# A nanobody against a CoA-binding domain-containing protein

The nanobody covered a patch of the CoA-binding domain-containing protein formed by two helical stretches and their neighboring loops. This surface mixed small and aliphatic side chains with accessible backbone, glutamines and basic residues.

Target sequence: MDLAEQALTDAKTIAVVGLSRNPGKASHGVAMQLQKAGFRIIPVNPDADELLGEKVYRSLTDIPEPVDLVDVFRPAEFTPEIARQAVAIGAKTLWLQQDIVSAEAREIAESAGLTYIEDRCTAVVRTLARITKP

Starting nanobody: QLQLVESGGGLVQPGGSLRLSCEASGFTIENEFMAWYRQAPGKQRELVAFIYGEDYTTYADSVKGRFTISRDNAKNTVYLQMNSLRPEDTAIYYCAKIEFGAALGDLIYWGKGTPVTVSS

A model of the two together, with the target as the first chain:
Amino acid sequence: MDLAEQALTDAKTIAVVGLSRNPGKASHGVAMQLQKAGFRIIPVNPDADELLGEKVYRSLTDIPEPVDLVDVFRPAEFTPEIARQAVAIGAKTLWLQQDIVSAEAREIAESAGLTYIEDRCTAVVRTLARITKP
Amino acid sequence: QLQLVESGGGLVQPGGSLRLSCEASGFTIENEFMAWYRQAPGKQRELVAFIYGEDYTTYADSVKGRFTISRDNAKNTVYLQMNSLRPEDTAIYYCAKIEFGAALGDLIYWGKGTPVTVSS
């Protein structure tokens, strides 16, 4: 089982950073797929109040419950700060979505012992591995 | 009445090109997860390319840089442009719509498939 498959198999609660209200955007469709597969989705977005039936938080550090995996749809220049927040809240995995790579975010996450994945789509990995949550 | 009809397959020499089409009916593809899969003789069906929304595309490593998935919402059609074809690309190619959230996993609606043979 590769690292990405293991991270999704182990996770129950996923914070999606950059979850768009626009159903035409990948962050919306990916988060919806993960939610329908049984993951608890916590949206992080600067503007919306509710997405996918869930309360939206302005930052990772505002989330009042444990987060297993941080799934990031933000440009690479924002990812080092997101990595620092993921470490601060005790997430187990930092996952940068397809086409998002960051040497600095990797260093921050791995130095703190987090599993780090970049440039991969969580929805594709979930679908191919047939991962669901009860 | 959901249907997916593939076309454009055939016999081609190594290094050649083919363009596959998948015409959808019974739903609109615009905000749907659409994919191309392929199945070589004796092998499991594998993901080739994935498209969602405006421009979100993903490719299997074995085809990256050679294949391009695209869509035309006005024609309700998904395409797979296959360039630099190799004998190992020989397979039946299936268009797919993925519907999430079934109790036993996802529902995948398959097309009938279109065969592609890459042979010298």
């Amino acid at each position: 089982m590769d690292l990405a498959e293991q991270a999704l198999t182990d996770a129950k609660t996923i914070a999606v950073v950059g979850l768009s209200r626009n159903p035409g955007k990948a962050s919306h469709g990916v988060a919806m797929q993960l939610q329908k597969a049984g993951f608890r989705i916590i949206p992080v977005n600067p503007d919306a109040d509710e997405l996918l039936g869930e309360k939206v938080y302005r930052s990772l550090t505002d989330i009042p419950e444990p987060v297993d995996l941080v799934d990031v749809f933000r440009p690479a220049e924002f990812t080092p700060e997101i990595a620092r927040q993921a470490v601060a809240i005790g997430a187990k995995t930092l996952w940068l979505q397809q086409d998002i790579v960051s040497a600095e975010a990797r260093e921050i996450a791995e130095s703190a012992g987090l599993t780090y994945i970049e440039d991969r789509c969580t929805a594709v990995v979930r679908t191919l591995a047939r991962i669901t949550k009860p | 009445q959901l249907q997916l009809v593939e076309s454009g397959g055939g016999l081609v020499q190594p290094g050649g090109s083919l363009r596959l089409s998948c015409e959808a009916s019974g739903f609109t593809i615009e905000n749907e997860f659409m994919a191309w899969y392929r199945q070589a003789p004796g092998k499991q069906r594998e993901l080739v390319a994935f498209i969602y929304g405006e421009d979100y595309t993903t490719y299997a490593d074995s085809v990256k840089g050679r294949f391009t998935i695209s869509r035309d919402n006005a024609k309700n059609t998904v395409y797979l442009q296959m360039n630099s074809l190799r004998p190992e690309d020989t397979a039946i190619y299936y268009c797919a719509k993925i519907e999430f959230g079934a109790a036993l996993g996802d529902l995948i609606y398959w097309g009938k498939g279109t065969p592609v043979t890459v042979s010298s």

All structures and outcomes here were computed, and none was tested experimentally. Numbering is sequential along each chain and follows no antibody scheme.

At the start, the nanobody's CDR2 lay across both helical stretches and hydrogen-bonded to the target's Pro23, Gln97 and Gln98. In CDR1, Phe33 rested on target Gly29 and Val30. In CDR3, Phe100 met target Gln33 and Lys36, while Asp106 paired with target Arg126. Each mutant was compared with its parent, the best design up to that point.

## 1. Threonine 58 to leucine and phenylalanine 100 to tryptophan

Together, these swaps in CDR2 and CDR3 were predicted to destabilize the complex. Thr58 had hydrogen-bonded to target Gln98, which a leucine side chain cannot do, and tryptophan needed more room than Phe100. The mutant could not be placed reliably on the target, however, and neither swap could be blamed alone. The starting design remained the parent.

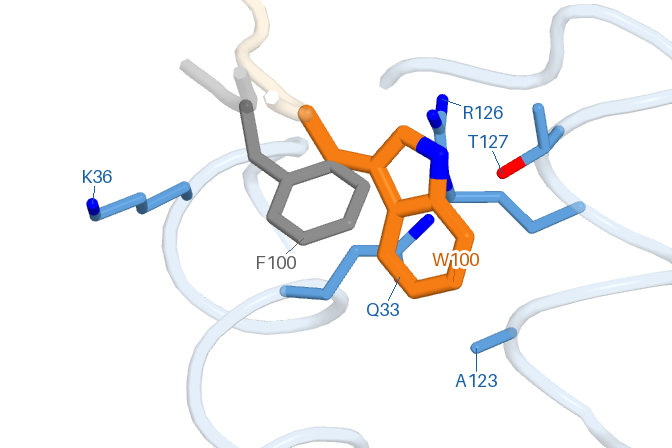
Phenylalanine 100 to tryptophan, with the old side chain gray, the new one orange, and target Gln33, Lys36, Ala123, Arg126 and Thr127 blue. The close-ups each come from a single predicted structure, whose polar contacts are dashed; the text follows the consensus of the predictions, so the two can differ.

## 2. Asparagine 31 to tyrosine

Tyrosine at this CDR1 position was computed to be favorable and was carried forward. Asn31 had only grazed the target's Pro23 and Gly24, whereas the ring settled against them, probably because proline and glycine offer a good seat for a flat side chain. Elsewhere, binder Tyr56 reached target Val30 and binder Ala102 gained a backbone hydrogen bond to target Thr132, although binder Tyr52 left target Ala26.

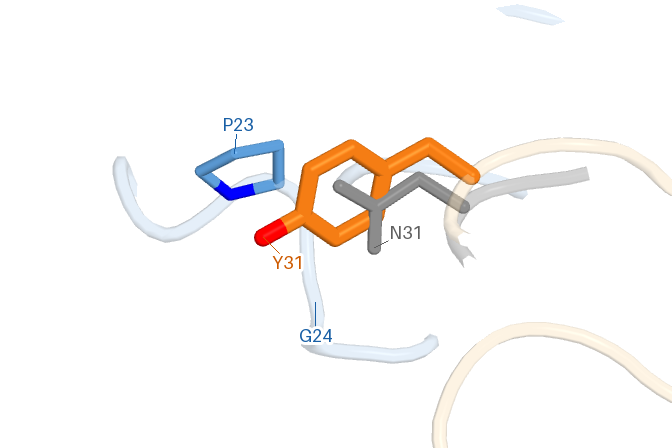
Asparagine 31 to tyrosine, beside target Pro23 and Gly24.

## 3. Phenylalanine 100 to tyrosine

Adding a hydroxyl to this CDR3 ring was predicted to destabilize the complex. In the parent, Phe100 leaned on target Gln33. Tyr100 hydrogen-bonded to target Gln33 and Thr127 and also touched Lys36 and Arg126, but the recently gained contacts of binder Tyr56 and Ala102 disappeared. Those losses, or the cost of stripping water from the hydroxyl, may have outweighed the new bonds. Phe100 stayed.

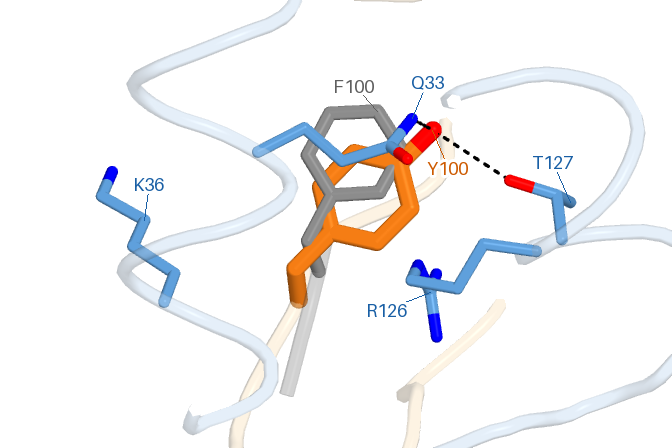
Phenylalanine 100 to tyrosine, among target Gln33, Lys36, Arg126 and Thr127.

## 4. Phenylalanine 33 to methionine

This CDR1 swap was computed to be unfavorable and was dropped. The parent's ring lay on target Gly29, while methionine spread over Gly29, Val30 and Gln33. Glycine leaves a helix's backbone exposed, and a rigid, flat ring plausibly covered that spot better than a flexible chain with wider reach.

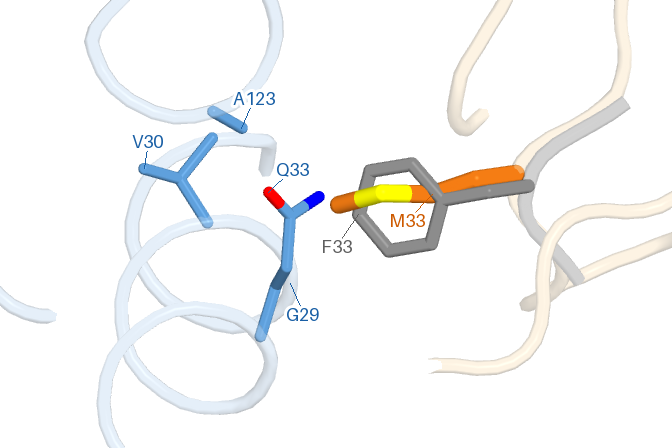
Phenylalanine 33 to methionine, facing target Gly29, Val30, Gln33 and Ala123.

## 5. Tyrosine 56 to asparagine

With asparagine at this CDR2 position, the complex was predicted to be less stable, so the parent stood. Tyr56 had contacted target Ala26, Val30 and Cys121 and hydrogen-bonded to Gln97. Asn56 kept Ala26 and bonded to the target's Gly24 backbone instead. Binder Tyr52 also shifted, trading its hold on target Pro23 and Gly29 for Ala26 and Val30. A small amide may have been a poor match for this largely nonpolar spot.

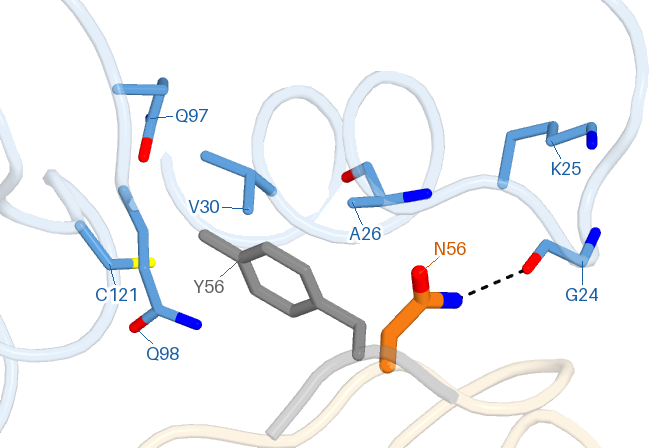
Tyrosine 56 to asparagine, with target residues including Gly24, Ala26, Val30, Gln97 and Cys121.

## 6. Threonine 58 to glutamine

The computed effect of glutamine here in CDR2 was unfavorable, and threonine was retained. Both residues hydrogen-bonded to target Gln98 and touched Val124, and glutamine added packing against Gln98 and Cys121. The contacts therefore did not explain the result, though immobilizing a longer side chain may have carried a cost.

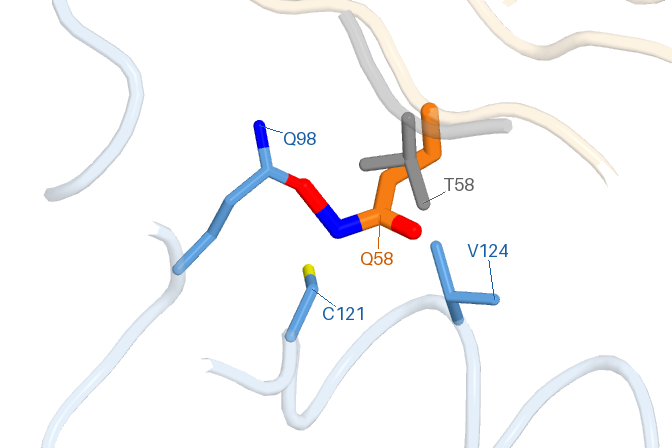
Threonine 58 to glutamine, near target Gln98, Cys121 and Val124.

## 7. Phenylalanine 33 to tryptophan

Enlarging this CDR1 ring was predicted to stabilize the complex greatly, and the mutant became the parent. Where phenylalanine had covered target Gly29, tryptophan extended to Val30 and Ala123, bridging both helical stretches, and hydrogen-bonded to the Gly29 backbone. Binder Phe50 picked up target Thr127, while binder Tyr56 lost its bond to target Gln97. The indole seemed to supply the flat face that methionine lacked, along with more area and a hydrogen-bond donor.

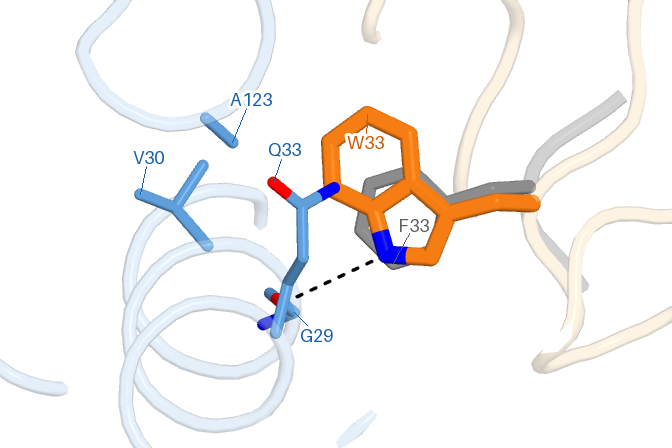
Phenylalanine 33 to tryptophan, facing target Gly29, Val30, Gln33 and Ala123.

## 8. Tryptophan 33 to leucine

Leucine in the same place was computed to be strongly unfavorable, and Trp33 was kept. No dependable binding arrangement emerged, so the new contacts were unknown. Leucine is hydrophobic but presumably was too short and branched to replace an indole spanning target Gly29, Val30 and Ala123.

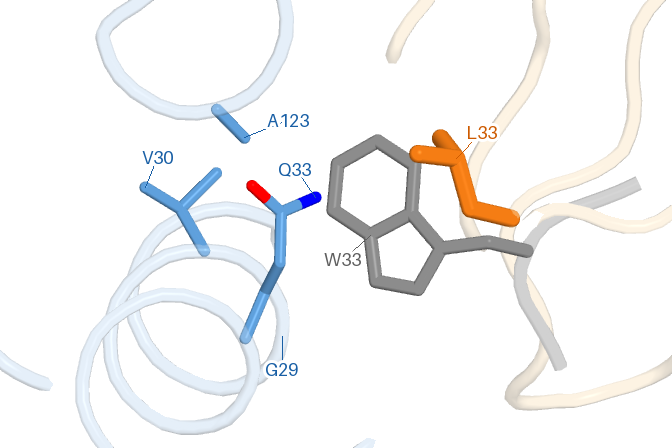
Tryptophan 33 to leucine, shown with target Gly29, Val30, Gln33 and Ala123.

## 9. Aspartate 106 to histidine

A large destabilization was predicted for this CDR3 swap. Asp106 had formed a salt bridge with target Arg126, whereas histidine, lacking the negative charge, found no lasting partner. Binder Ala102 also lost its backbone bond to target Thr132, though binder Phe100 regained target Lys36. The charge pair may have helped hold the whole loop in position, and the parent kept it.

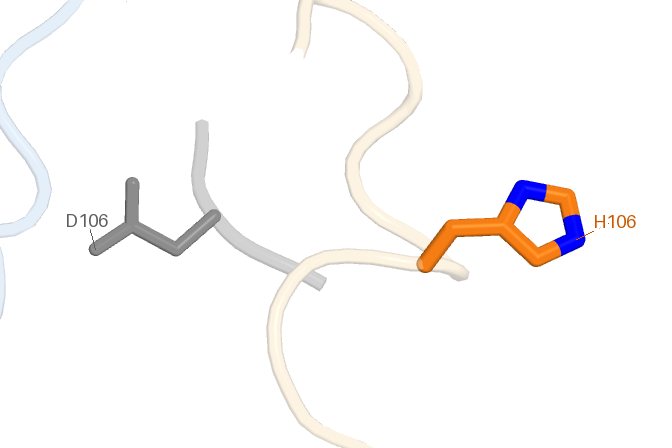
Aspartate 106 to histidine, with the old binder laid onto the new pose and no target residue near enough to draw.

## 10. Tryptophan 33 to lysine

Putting lysine at this CDR1 site was predicted to destabilize the complex severely, leaving the parent unchanged. The mutant's placement was too uncertain to read contacts from. Losing the ring over target Gly29 was a likely cause, perhaps compounded by bringing a charge toward the nonpolar Val30 and Ala123.

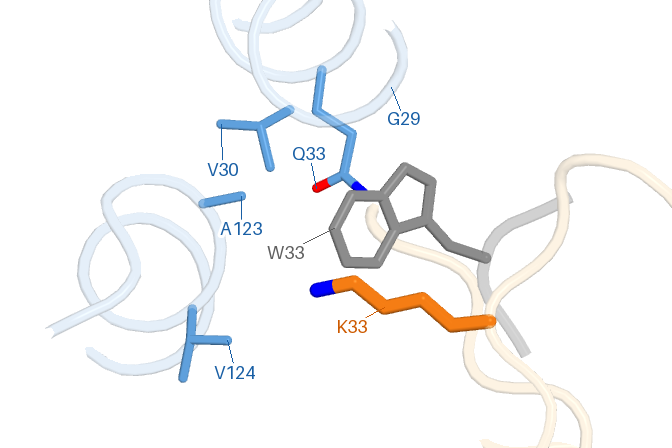
Tryptophan 33 to lysine, with target Gly29, Val30, Gln33, Ala123 and Val124.

## 11. Tyrosine 56 to leucine

This CDR2 swap was computed to be favorable and joined the parent. Leucine touched only target Ala26, giving up tyrosine's contacts with Val30 and Cys121, and binder Trp33 lost its hydrogen bond. In exchange, binder Glu54 closed onto target Gly24, bonding backbone to backbone, and formed a salt bridge with target Lys25. A compact side chain that, unlike asparagine, was nonpolar may have let the loop seat better.

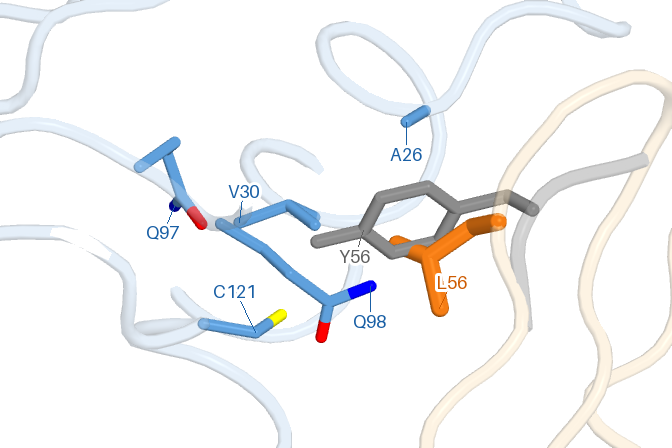
Tyrosine 56 to leucine, near target Ala26, Val30, Gln97, Gln98 and Cys121.

## 12. Aspartate 55 to histidine

Histidine at the adjacent CDR2 position was predicted to destabilize the complex and was not kept. Asp55 had lain against target Lys25 and hydrogen-bonded to the Ala26 backbone, while histidine made no persistent contact. A short carboxylate probably suited a backbone amide next to a lysine better than a bulkier, mostly neutral ring did.

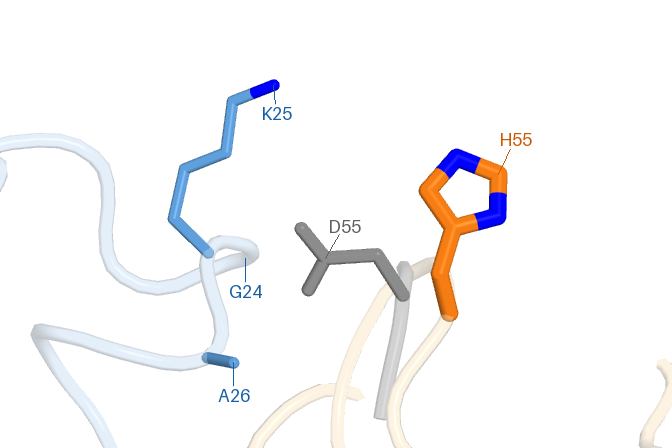
Aspartate 55 to histidine, beside target Gly24, Lys25 and Ala26.

## 13. Tyrosine 52 to leucine

Replacing this CDR2 tyrosine was computed to be highly unfavorable, so it stayed. Leucine still reached target Gly29 but could not reproduce the hydrogen bond to the Pro23 backbone, and binder Trp33 lost its own contact with Gly29. This suggested that Tyr52 both anchored its loop and supported the tryptophan.

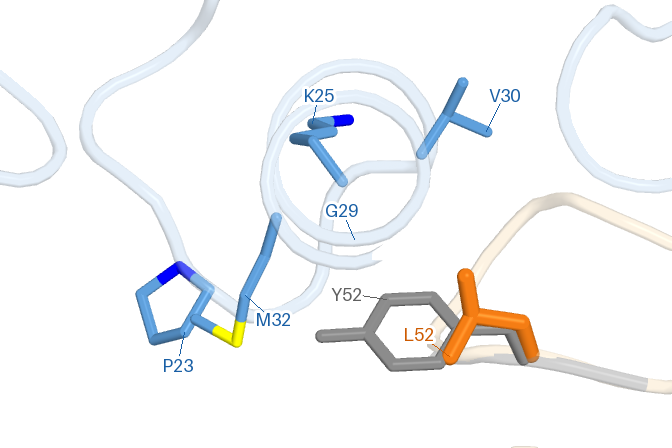
Tyrosine 52 to leucine, with target Pro23, Lys25, Gly29, Val30 and Met32.

## 14. Alanine 103 to valine and isoleucine 108 to tyrosine

The two CDR3 swaps were jointly predicted to stabilize the complex, and both were carried forward. Neither old residue had engaged the target consistently, and the new ones only brushed it, Val103 at Pro134 and Tyr108 at Thr127. Meanwhile, binder Trp33 recovered its bond to target Gly29, and binder Phe50 reached target Leu128. The benefit may have been indirect, and it could not be assigned to either swap.

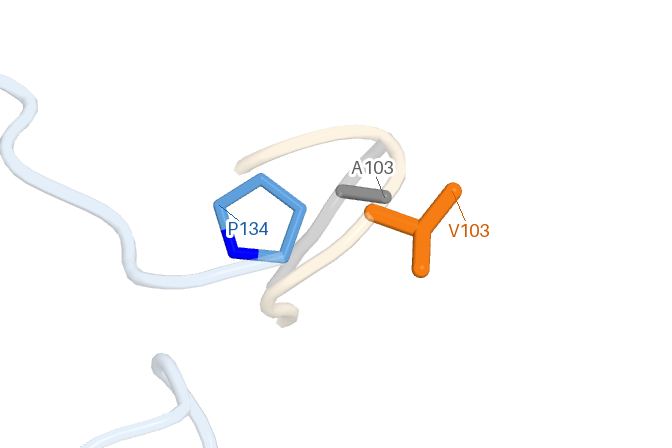
Alanine 103 to valine, near target Pro134.

## 15. Glycine 105 to alanine

An added methyl group here in CDR3 was computed to be unfavorable, and glycine remained. Gly105 had skimmed target Thr132, whereas alanine held no steady contact. Binder Leu56 gained target Cys121, but binder Trp33 and Ala102 lost their bonds to target Gly29 and Thr132, respectively. The loop may have needed glycine's backbone freedom.

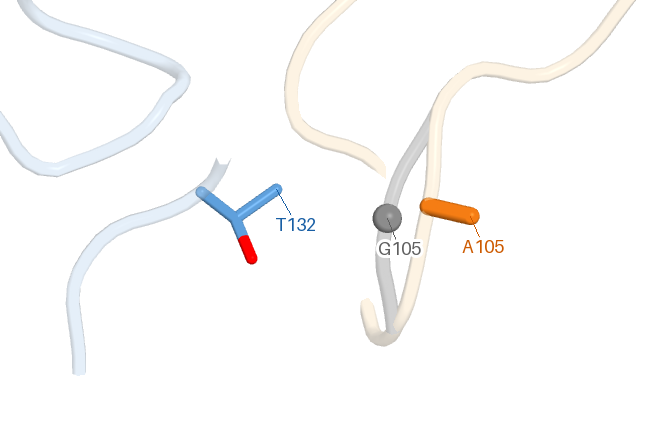
Glycine 105 to alanine, near target Thr132.

## The final design and what the target wants

The best design was mutant 14, which differed from the start by Tyr31, Trp33, Leu56, Val103 and Tyr108. Its complex was predicted to be far more stable, with a confidently modelled interface.

Final nanobody: QLQLVESGGGLVQPGGSLRLSCEASGFTIEYEWMAWYRQAPGKQRELVAFIYGEDLTTYADSVKGRFTISRDNAKNTVYLQMNSLRPEDTAIYYCAKIEFGAVLGDLYYWGKGTPVTVSS

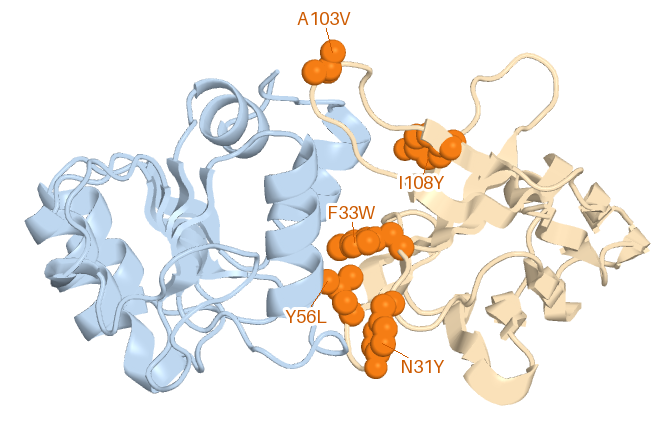
The whole final complex, with the target pale blue, the binder pale orange and the side chains that differ from the start as orange spheres.

The predictions favored aromatic rings over the target's glycines and proline: above all Trp33 on Gly29, with Tyr52 bonded to Pro23 and Tyr31 covering Pro23 and Gly24. They also favored acidic residues beside the target's basic ones, with Asp106 at Arg126 and Asp55 at Lys25, where the unvaried Glu54 added a salt bridge.

Elsewhere on the binder, the preferences were a compact, nonpolar leucine at 56, threonine at 58, phenylalanine at 100, glycine at 105, and Val103 with Tyr108 as a pair. Leu47 and Phe50 gave hydrophobic cover around target Leu128, though no alternatives were tried.

The predictions argued against nonaromatic residues at binder positions 33 and 52, histidine in place of either aspartate, and extra contacts that came at the expense of existing backbone hydrogen bonds in CDR3. How well a whole loop sat on this surface appeared to matter more than how much any one side chain touched.